Researcher: The target is phosphomethylpyrimidine kinase from a candidate division WOR-3 bacterium, possibly just one domain of it.

Target sequence: MEVFMSESDAVIQKLNQAVQLIESCAELVLLVPEVRTNIVFALPDASTPADVAAVDGRITVVNNRPKAAGPVRFGASDHLARFVLELRRFAPAVRSAVNFRWNERIRKVVEKWAGQHGFRIGIIDRSREPKELLGKDRMSVPWKVEQVLQSTGGIVPEVVSETSGWGKEPMFILLGPEPVVVAQRLVDIARIYHQSA

Starting nanobody, numbered sequentially along the chain: QVQLVESGGGLVQAGGSLRLSCAASGSDFEKYNAGWYRQAPGKQRELVAAISSKDKAFYADSVKGRFTISRDNAKNTVYLQMNSLKPGDTAVYYCNLVQYTEQGAIQYWGQGTQVTVSS

Structure prediction before any mutation:
């Protein structure tokens, strides 16, 4: 008799595996941003943030190691989940994302790594955000996706760089079909960064 | 394994209209995103319009309100309706399909069709 696993249980299980991979990578400490890292995984038919699993409390740093602050659960991300949901209108295979720290040293590593893989980097320059959207993060998501698509010539990229927001921490976001894929890419970037330091 | 053939280009006066077609050979057309790009002499290739496998369209700012991208999955064809043409729209127009894979996005290109807009 086969054990039957729901799609929700499979999403939770796969996201837990990716979180374990992140937590096992000490090199990631320098890439965890002040707002913390989160990783999301959407159900195949996800339409709202309630259909997207993430880490409750995000991933922070404890004892010089990445550490999930709480369990994986549905509805534990708003902005990153909405960003994935909007991108999926253009690339349904994109179901997962993870954010990490942006600075000039990390940017150089990301650009080299992306170039070696033939990956595209989408650009969100928040200095160009319309004034009526400022302070309305949920309403800015469609604008952000439009900026990404403009910057890549209409292709949903593997990496997004978001900068120039007043009072907003700059951020990289990795995009992919499953959380282990984006988590492994983050681990790879962190290890390259560690070696180049 | 995908081949793309553009048609419908030509010479047109400013203010006129043209409809470009791109016929795709191969399987799984309905699963690809499609797009139109253009390249004028001495310039880089730029996006004109894209349409997702779920019919979500995206346009370059320079063509919004004048151009319409559409697709017909039964005919394996993507279209670009170009209205209110300007001399600045003169370029070679390329059809593009995008396949999103676990290893990244793969692009397939046509050979292009010339559009010339006279003043």

Modeller: Every structure here, and every gain, loss or lack of change, is a computed estimate rather than a measurement.

Researcher: The first variant is K56A+A57I, in the binder's CDR2. Lys56 lies against the target's Arg89, and Ala57 only grazes the target's Phe90. How does it fare?

Modeller: It is a large predicted gain and becomes the reference. Ala56 nestles against both Arg89 and Phe90, while Ile57 stays marginal. Removing a positive charge beside an arginine probably helps, though the two swaps cannot be separated. The gain comes despite CDR3 losing some contacts, including backbone hydrogen bonds to the target's Glu158 and Arg185.

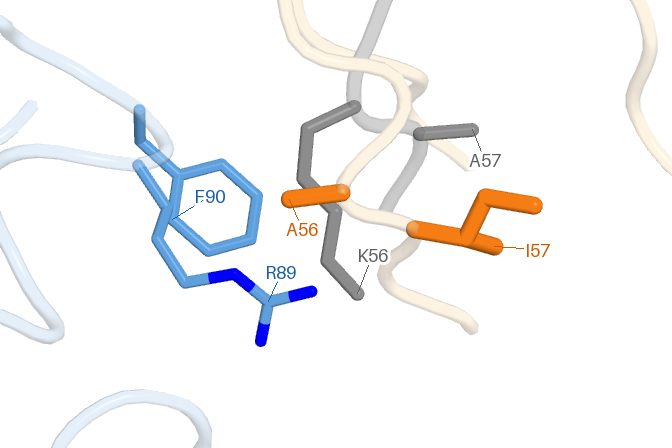
K56A+A57I beside Arg89 and Phe90, with old side chains in gray, new ones in orange and target residues in blue. Only one of the repeated predictions is pictured each time, with dashes for its possible hydrogen bonds; the discussion ignores those that don't recur across predictions.

Researcher: What about Q107R? The binder's Gln107, in CDR3, rests on the target's Ile155.

Modeller: That is expected to be a much weaker binder. Arg107 keeps Ile155 and hydrogen-bonds to the target's Gly153 backbone, but it brings a positive charge near the target's Arg120, and repulsion may outweigh the new bond. The binder's Tyr100 also stops packing against the target's Val156.

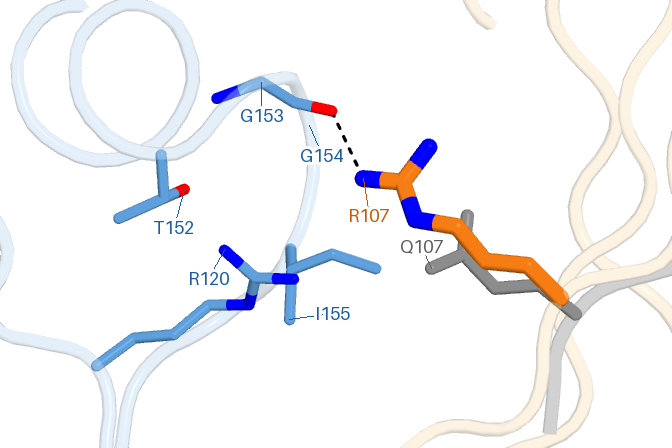
Q107R with the target's Arg120, Gly153 and Ile155.

Researcher: The binder's Ser52, in CDR2, hydrogen-bonds to the backbone of the target's Arg89 and touches Phe90. What does S52V do?

Modeller: It is far inferior by the score. Valine still meets Phe90, but it has no hydroxyl and the hydrogen bond disappears, which is the likely cost. The binder's Lys54 also comes off the target's Pro92.

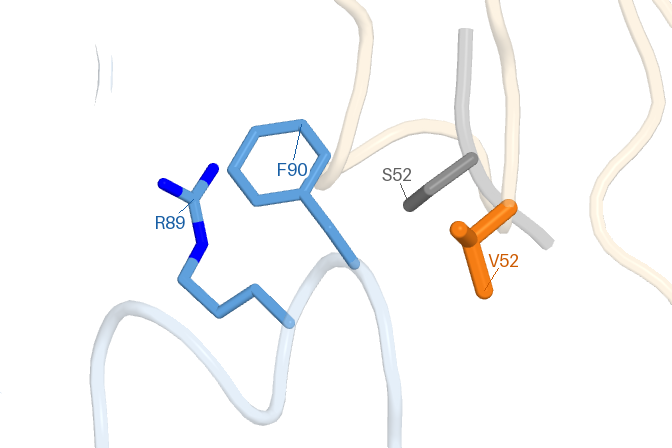
S52V next to the target's Arg89 and Phe90.

Researcher: And A105V, where the reference's CDR3 has an alanine against the target's Ile155?

Modeller: This swap is predicted to be helpful, and the reference now includes it. Val105 has the same partner. Its two extra methyl groups plausibly cover more of that nonpolar side chain.

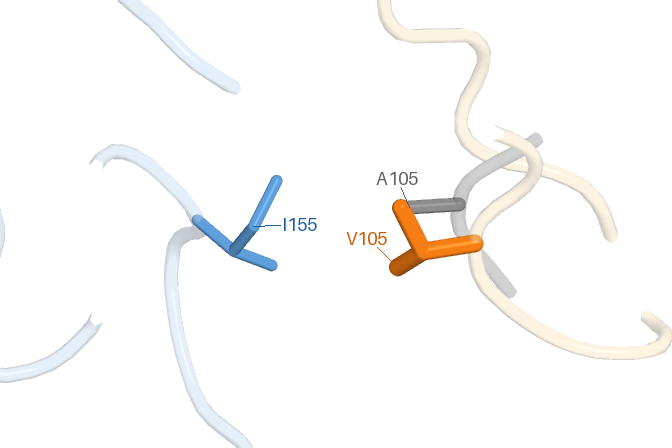
A105V beside the target's Ile155.

Researcher: How does N33M+I57Y compare? In the binder, CDR1's Asn33 hydrogen-bonds to the backbone of the target's Phe90, and Ile57 just brushes that residue.

Modeller: The pair brings a large predicted loss. Met33 lies against Phe90 without the hydrogen bond, and Tyr57 remains peripheral. Trading a polar anchor for nonpolar contact could explain it, but the bulky tyrosine may contribute too.

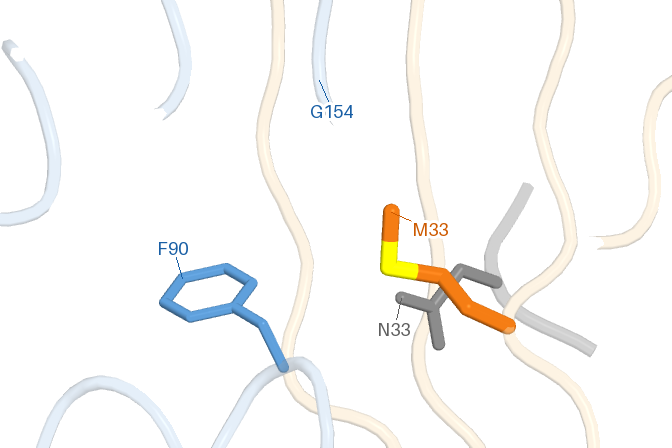
N33M with the target's Phe90 and Gly154.

Researcher: The binder's Lys54, in CDR2, leans on the target's Pro92. What happens with K54G?

Modeller: The variant is expected to bind much more weakly. Gly54 makes no lasting contact with the target. Lysine's hydrocarbon stem probably serves as a cover for the proline ring, and glycine may also loosen the loop.

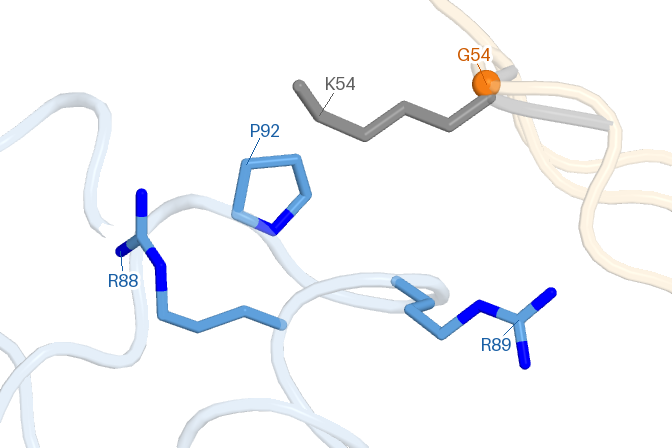
K54G near the target's Arg88, Arg89 and Pro92.

Researcher: S52N puts an amide where the binder's serine bonds to the target's Arg89 backbone and meets Phe90. What is the prediction?

Modeller: It is predicted to be very harmful. No reliable binding arrangement emerges, so there are no new contacts to describe. Taken with valine, this suggests the site needs a side chain that is both small and able to hydrogen-bond.

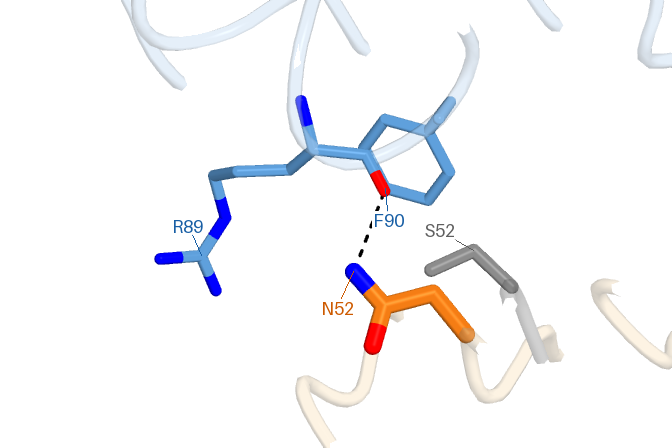
S52N with the target's Arg89 and Phe90.

Researcher: Take A56Y+Y100F. The binder's Ala56 touches the target's Arg89 and Phe90. Tyr100, in CDR3, sits against the target's Ala91 and Val156 and hydrogen-bonds to the Val156 backbone.

Modeller: By the score, this is far inferior to the reference. Tyr56 keeps only Arg89, and the binder's Lys54 leaves Pro92. Phe100 touches Phe90, Ala91, Ile155 and Val156 but forms no hydrogen bond. Crowding at 56 or the missing hydroxyl at 100 could be responsible; this variant cannot tell them apart.

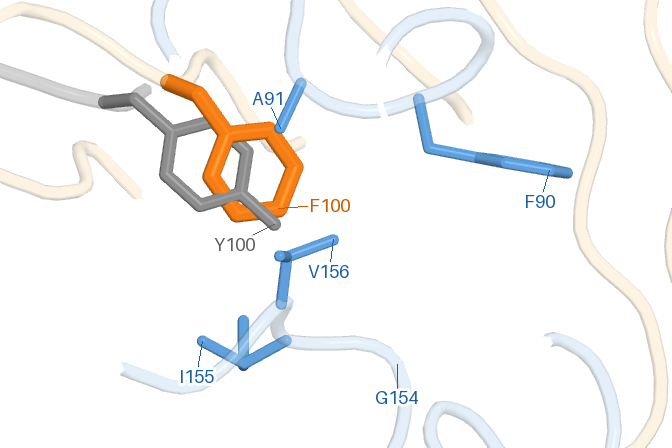
Y100F among the target's Phe90, Ala91, Ile155 and Val156.

Researcher: What about Y100L, replacing that same tyrosine and its contacts with the target's Ala91 and Val156?

Modeller: The prediction is a large loss, and the binder's placement becomes too uncertain to read contacts from. Leucine has neither the flat ring nor the hydroxyl, so it presumably cannot reproduce the tyrosine's fit or its backbone bond.

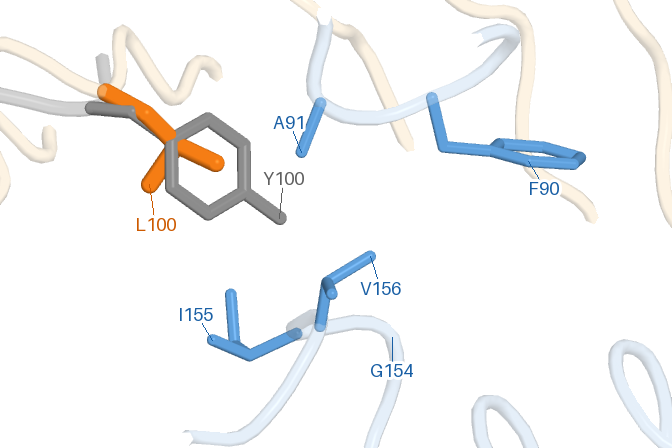
Y100L laid onto the earlier design's pose, with the target's Phe90, Ala91, Ile155 and Val156.

Researcher: The binder's Val98, in CDR3, also touches the target's Ile155. How does V98W do?

Modeller: It is predicted to be harmless but no better, so Val98 stays. Trp98 reaches the target's Gly154 as well as Ile155, and the binder's Tyr100 shifts its packing from Val156 to Ile155. Meanwhile the binder's Asn33 and Phe58 lose their contacts with Phe90. The gains and losses seem to cancel.

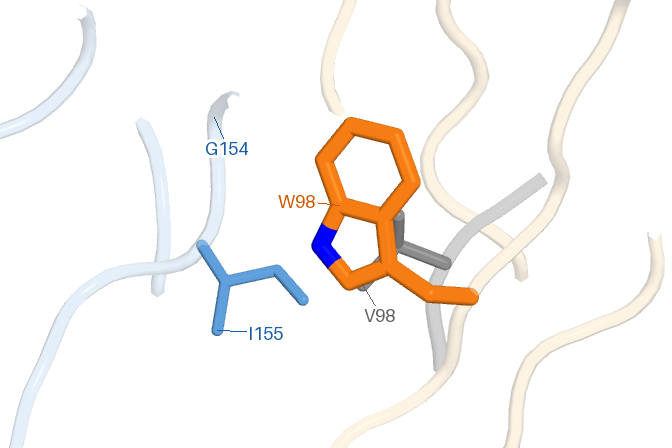
V98W against the target's Gly154 and Ile155.

Researcher: And Y100F alone, at the binder tyrosine that touches Ala91 and bonds to the Val156 backbone?

Modeller: A much weaker binder is expected. Phe100 again meets the target's Phe90, Ala91, Ile155 and Val156 without the hydrogen bond. Only the hydroxyl is removed, so that bond appears to be worth more than the wider nonpolar contact. This swap could account for the loss with A56Y+Y100F, leaving the effect of Tyr56 unknown.

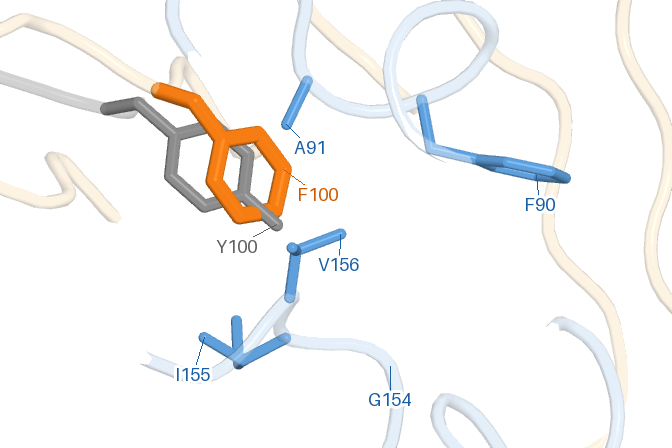
Y100F with the target's Phe90, Ala91, Ile155 and Val156.

Researcher: In CDR2, the binder's Phe58 spans the target's Phe90, Glu146, Leu149 and Gln150. What comes of F58L?

Modeller: It is superior by the score and takes over as the reference. Leu58 keeps Phe90, Glu146 and Leu149 but lets go of Gln150, which now hydrogen-bonds to the binder's Asp61 and to the backbone of its Tyr59. The smaller side chain may leave room for those bonds while preserving the nonpolar packing.

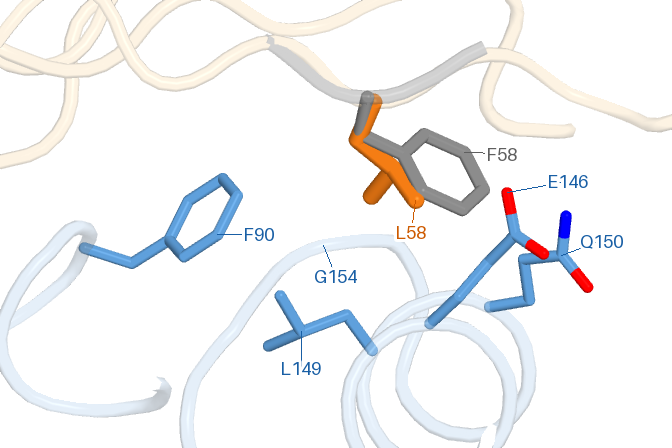
F58L among the target's Phe90, Glu146, Leu149 and Gln150.

Researcher: The binder's Tyr59 now uses its backbone to bond to the target's Gln150. Does Y59H make a difference?

Modeller: The swap is predicted to be harmful. His59 only skims Gln150, and the bonds from both position 59 and Asp61 are gone. Histidine has the same backbone atoms, so the effect is probably indirect: the tyrosine ring may help hold this stretch of the binder in position.

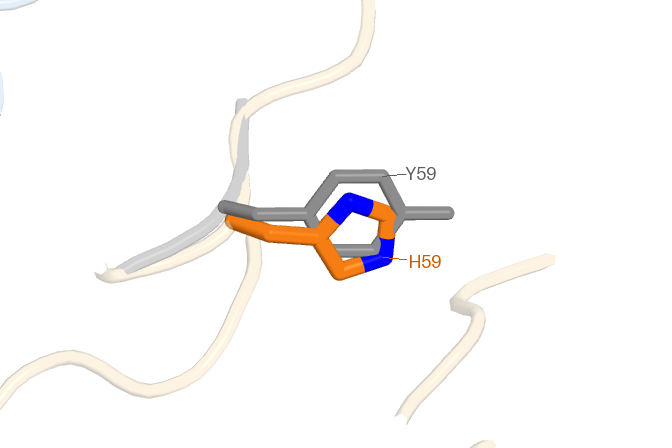
Y59H, with no target residue close enough to be drawn.

Researcher: What about V98P+V105L? Both of these binder valines rest on the target's Ile155.

Modeller: Together they give a large predicted loss. Leu105 stays on Ile155, whereas Pro98 has no consistent contact with the target. Proline also lacks a backbone NH and could distort the base of CDR3. That makes it the likelier cause, although neither swap is isolated.

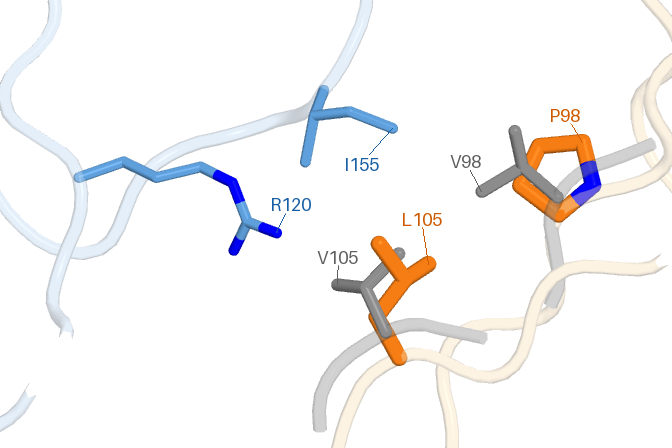
V98P+V105L near the target's Arg120 and Ile155.

Researcher: Consider I57L+L58T. The binder's Ile57 is at the fringe of the target's Phe90, and Leu58 contacts Phe90, Glu146 and Leu149.

Modeller: This variant is inferior by the score. Leu57 only brushes Arg89 and Phe90, and Thr58 retains just Phe90. The binder shifts: its framework residues Tyr37 and Leu47 leave the target's Gly153 for Gly154 and Gln150 respectively, and Lys54 loses Pro92. Threonine may be too short and polar to fill leucine's place, though Leu57 could share the responsibility.

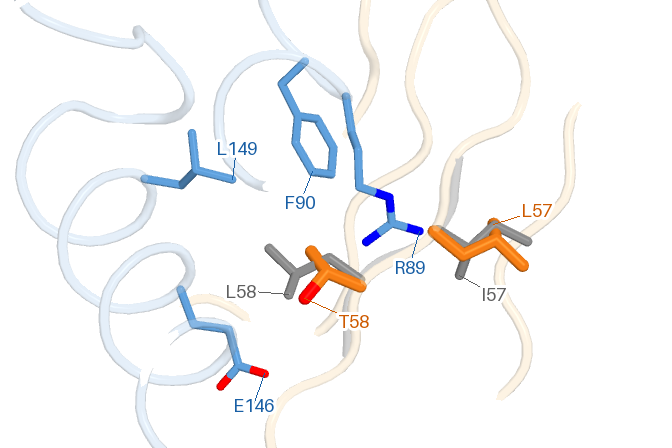
I57L+L58T, with the old binder laid onto the new pose beside the target's Arg89, Phe90, Glu146 and Leu149.

Researcher: How about I57M by itself, given the isoleucine's faint contact with the target's Phe90?

Modeller: The score is essentially unchanged, and the reference keeps Ile57. Methionine hardly reaches Phe90 either, which fits a position that contributes little direct contact.

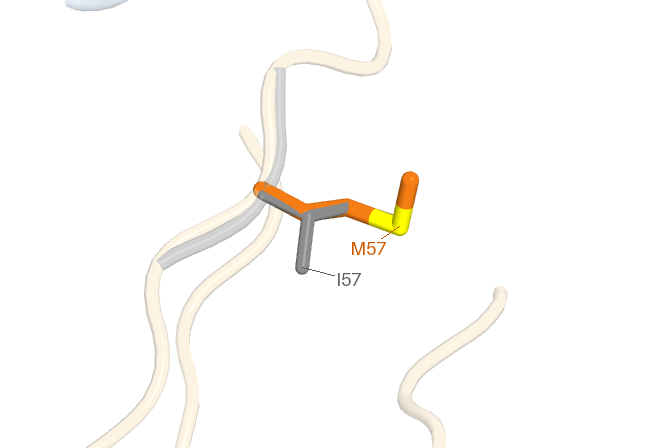
I57M, with no target residue near enough to be drawn.

Researcher: And Y59F, at the binder residue whose backbone bonds to the target's Gln150?

Modeller: It is predicted to be harmless, with no gain to carry forward. Phe59 preserves the backbone bond. The hydroxyl looks dispensable here, and the contrast with histidine suggests that a six-membered, largely nonpolar ring is what supports this segment.

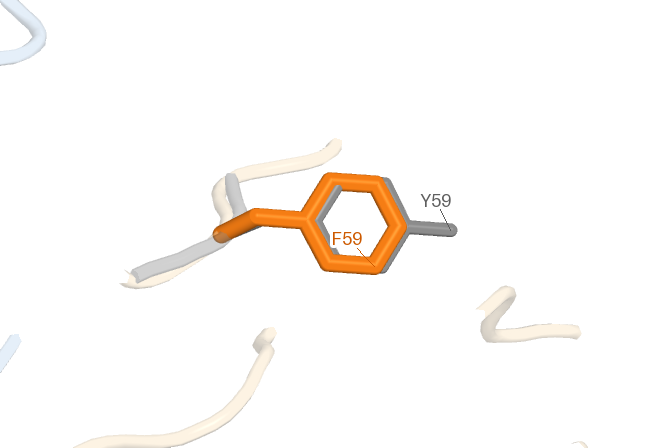
Y59F, with no target residue in drawing range.

Researcher: What does I57Y+L58K do? Ile57 again only grazes the target's Phe90, while Leu58 sits against Phe90, Glu146 and Leu149.

Modeller: It is expected to be a far weaker binder. Tyr57 hydrogen-bonds to the target's Arg89 backbone. Lys58 touches Phe90, Glu146 and Pro142 and bonds to the Pro142 backbone, but loses Leu149. The binder moves, with Tyr37 and Leu47 leaving Gly153 and Lys54 leaving Pro92. The new bonds apparently do not make up for that displacement, and either swap could drive it.

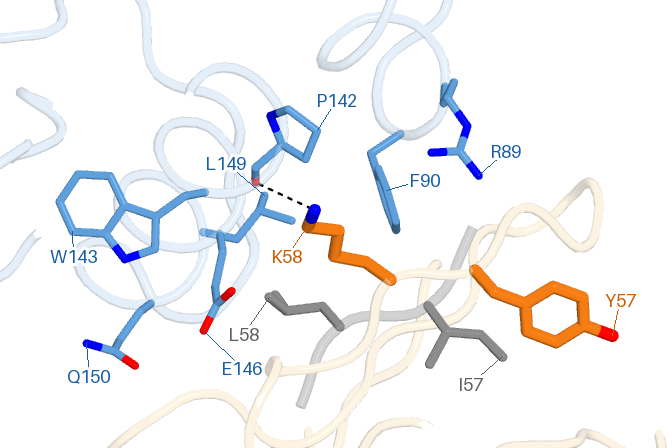
I57Y+L58K with the target's Arg89, Phe90, Pro142, Glu146 and Leu149.

Researcher: Which design is best overall?

Modeller: The one carrying K56A+A57I+F58L+A105V. It is far superior to the start by the score, and its interface is modelled with confidence.

Final sequence: QVQLVESGGGLVQAGGSLRLSCAASGSDFEKYNAGWYRQAPGKQRELVAAISSKDAILYADSVKGRFTISRDNAKNTVYLQMNSLKPGDTAVYYCNLVQYTEQGVIQYWGQGTQVTVSS

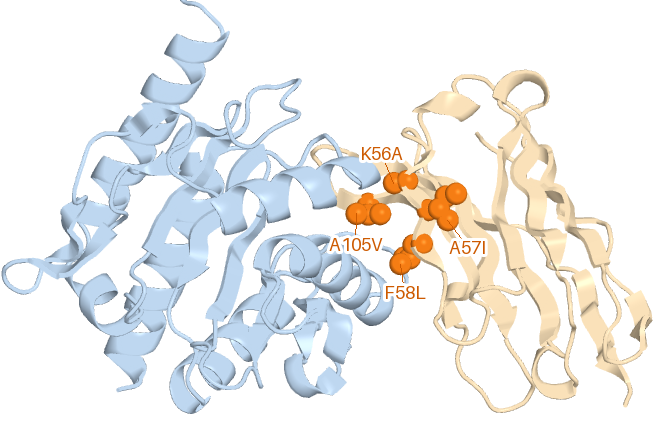
The whole final complex, with the target in pale blue, the binder in pale orange and the side chains that differ from the start as orange spheres.

Researcher: So what does this target want from a binder?

Modeller: The predictions favor precise hydrogen bonds to the target's backbone, surrounded by compact nonpolar side chains. The binder's Ser52 bonds to Arg89 and its Tyr100 to Val156, and every replacement tried at either position is a large predicted loss. Asn33, bonded to Phe90, also looks worth keeping, on less direct evidence.

For packing, they favor leucine at binder position 58 against the target's Phe90 and Leu149, valines at 98 and 105 on Ile155, and a side chain like Lys54 over Pro92. Alanine suits 56, at least alongside Ile57, and 57 accepts methionine too. Tyrosine or phenylalanine at 59 seems to support the bonds to Gln150. In the framework, Tyr37 and Leu47 meet the target's Gly153, and Lys64 forms a salt bridge with its Glu146, though none of the three is varied.

They argue against adding positive charge near the target's Arg120 or restoring it at 56 beside Arg89, against pairs of swaps that put a polar residue at 58, and against trading a backbone hydrogen bond for more nonpolar contact.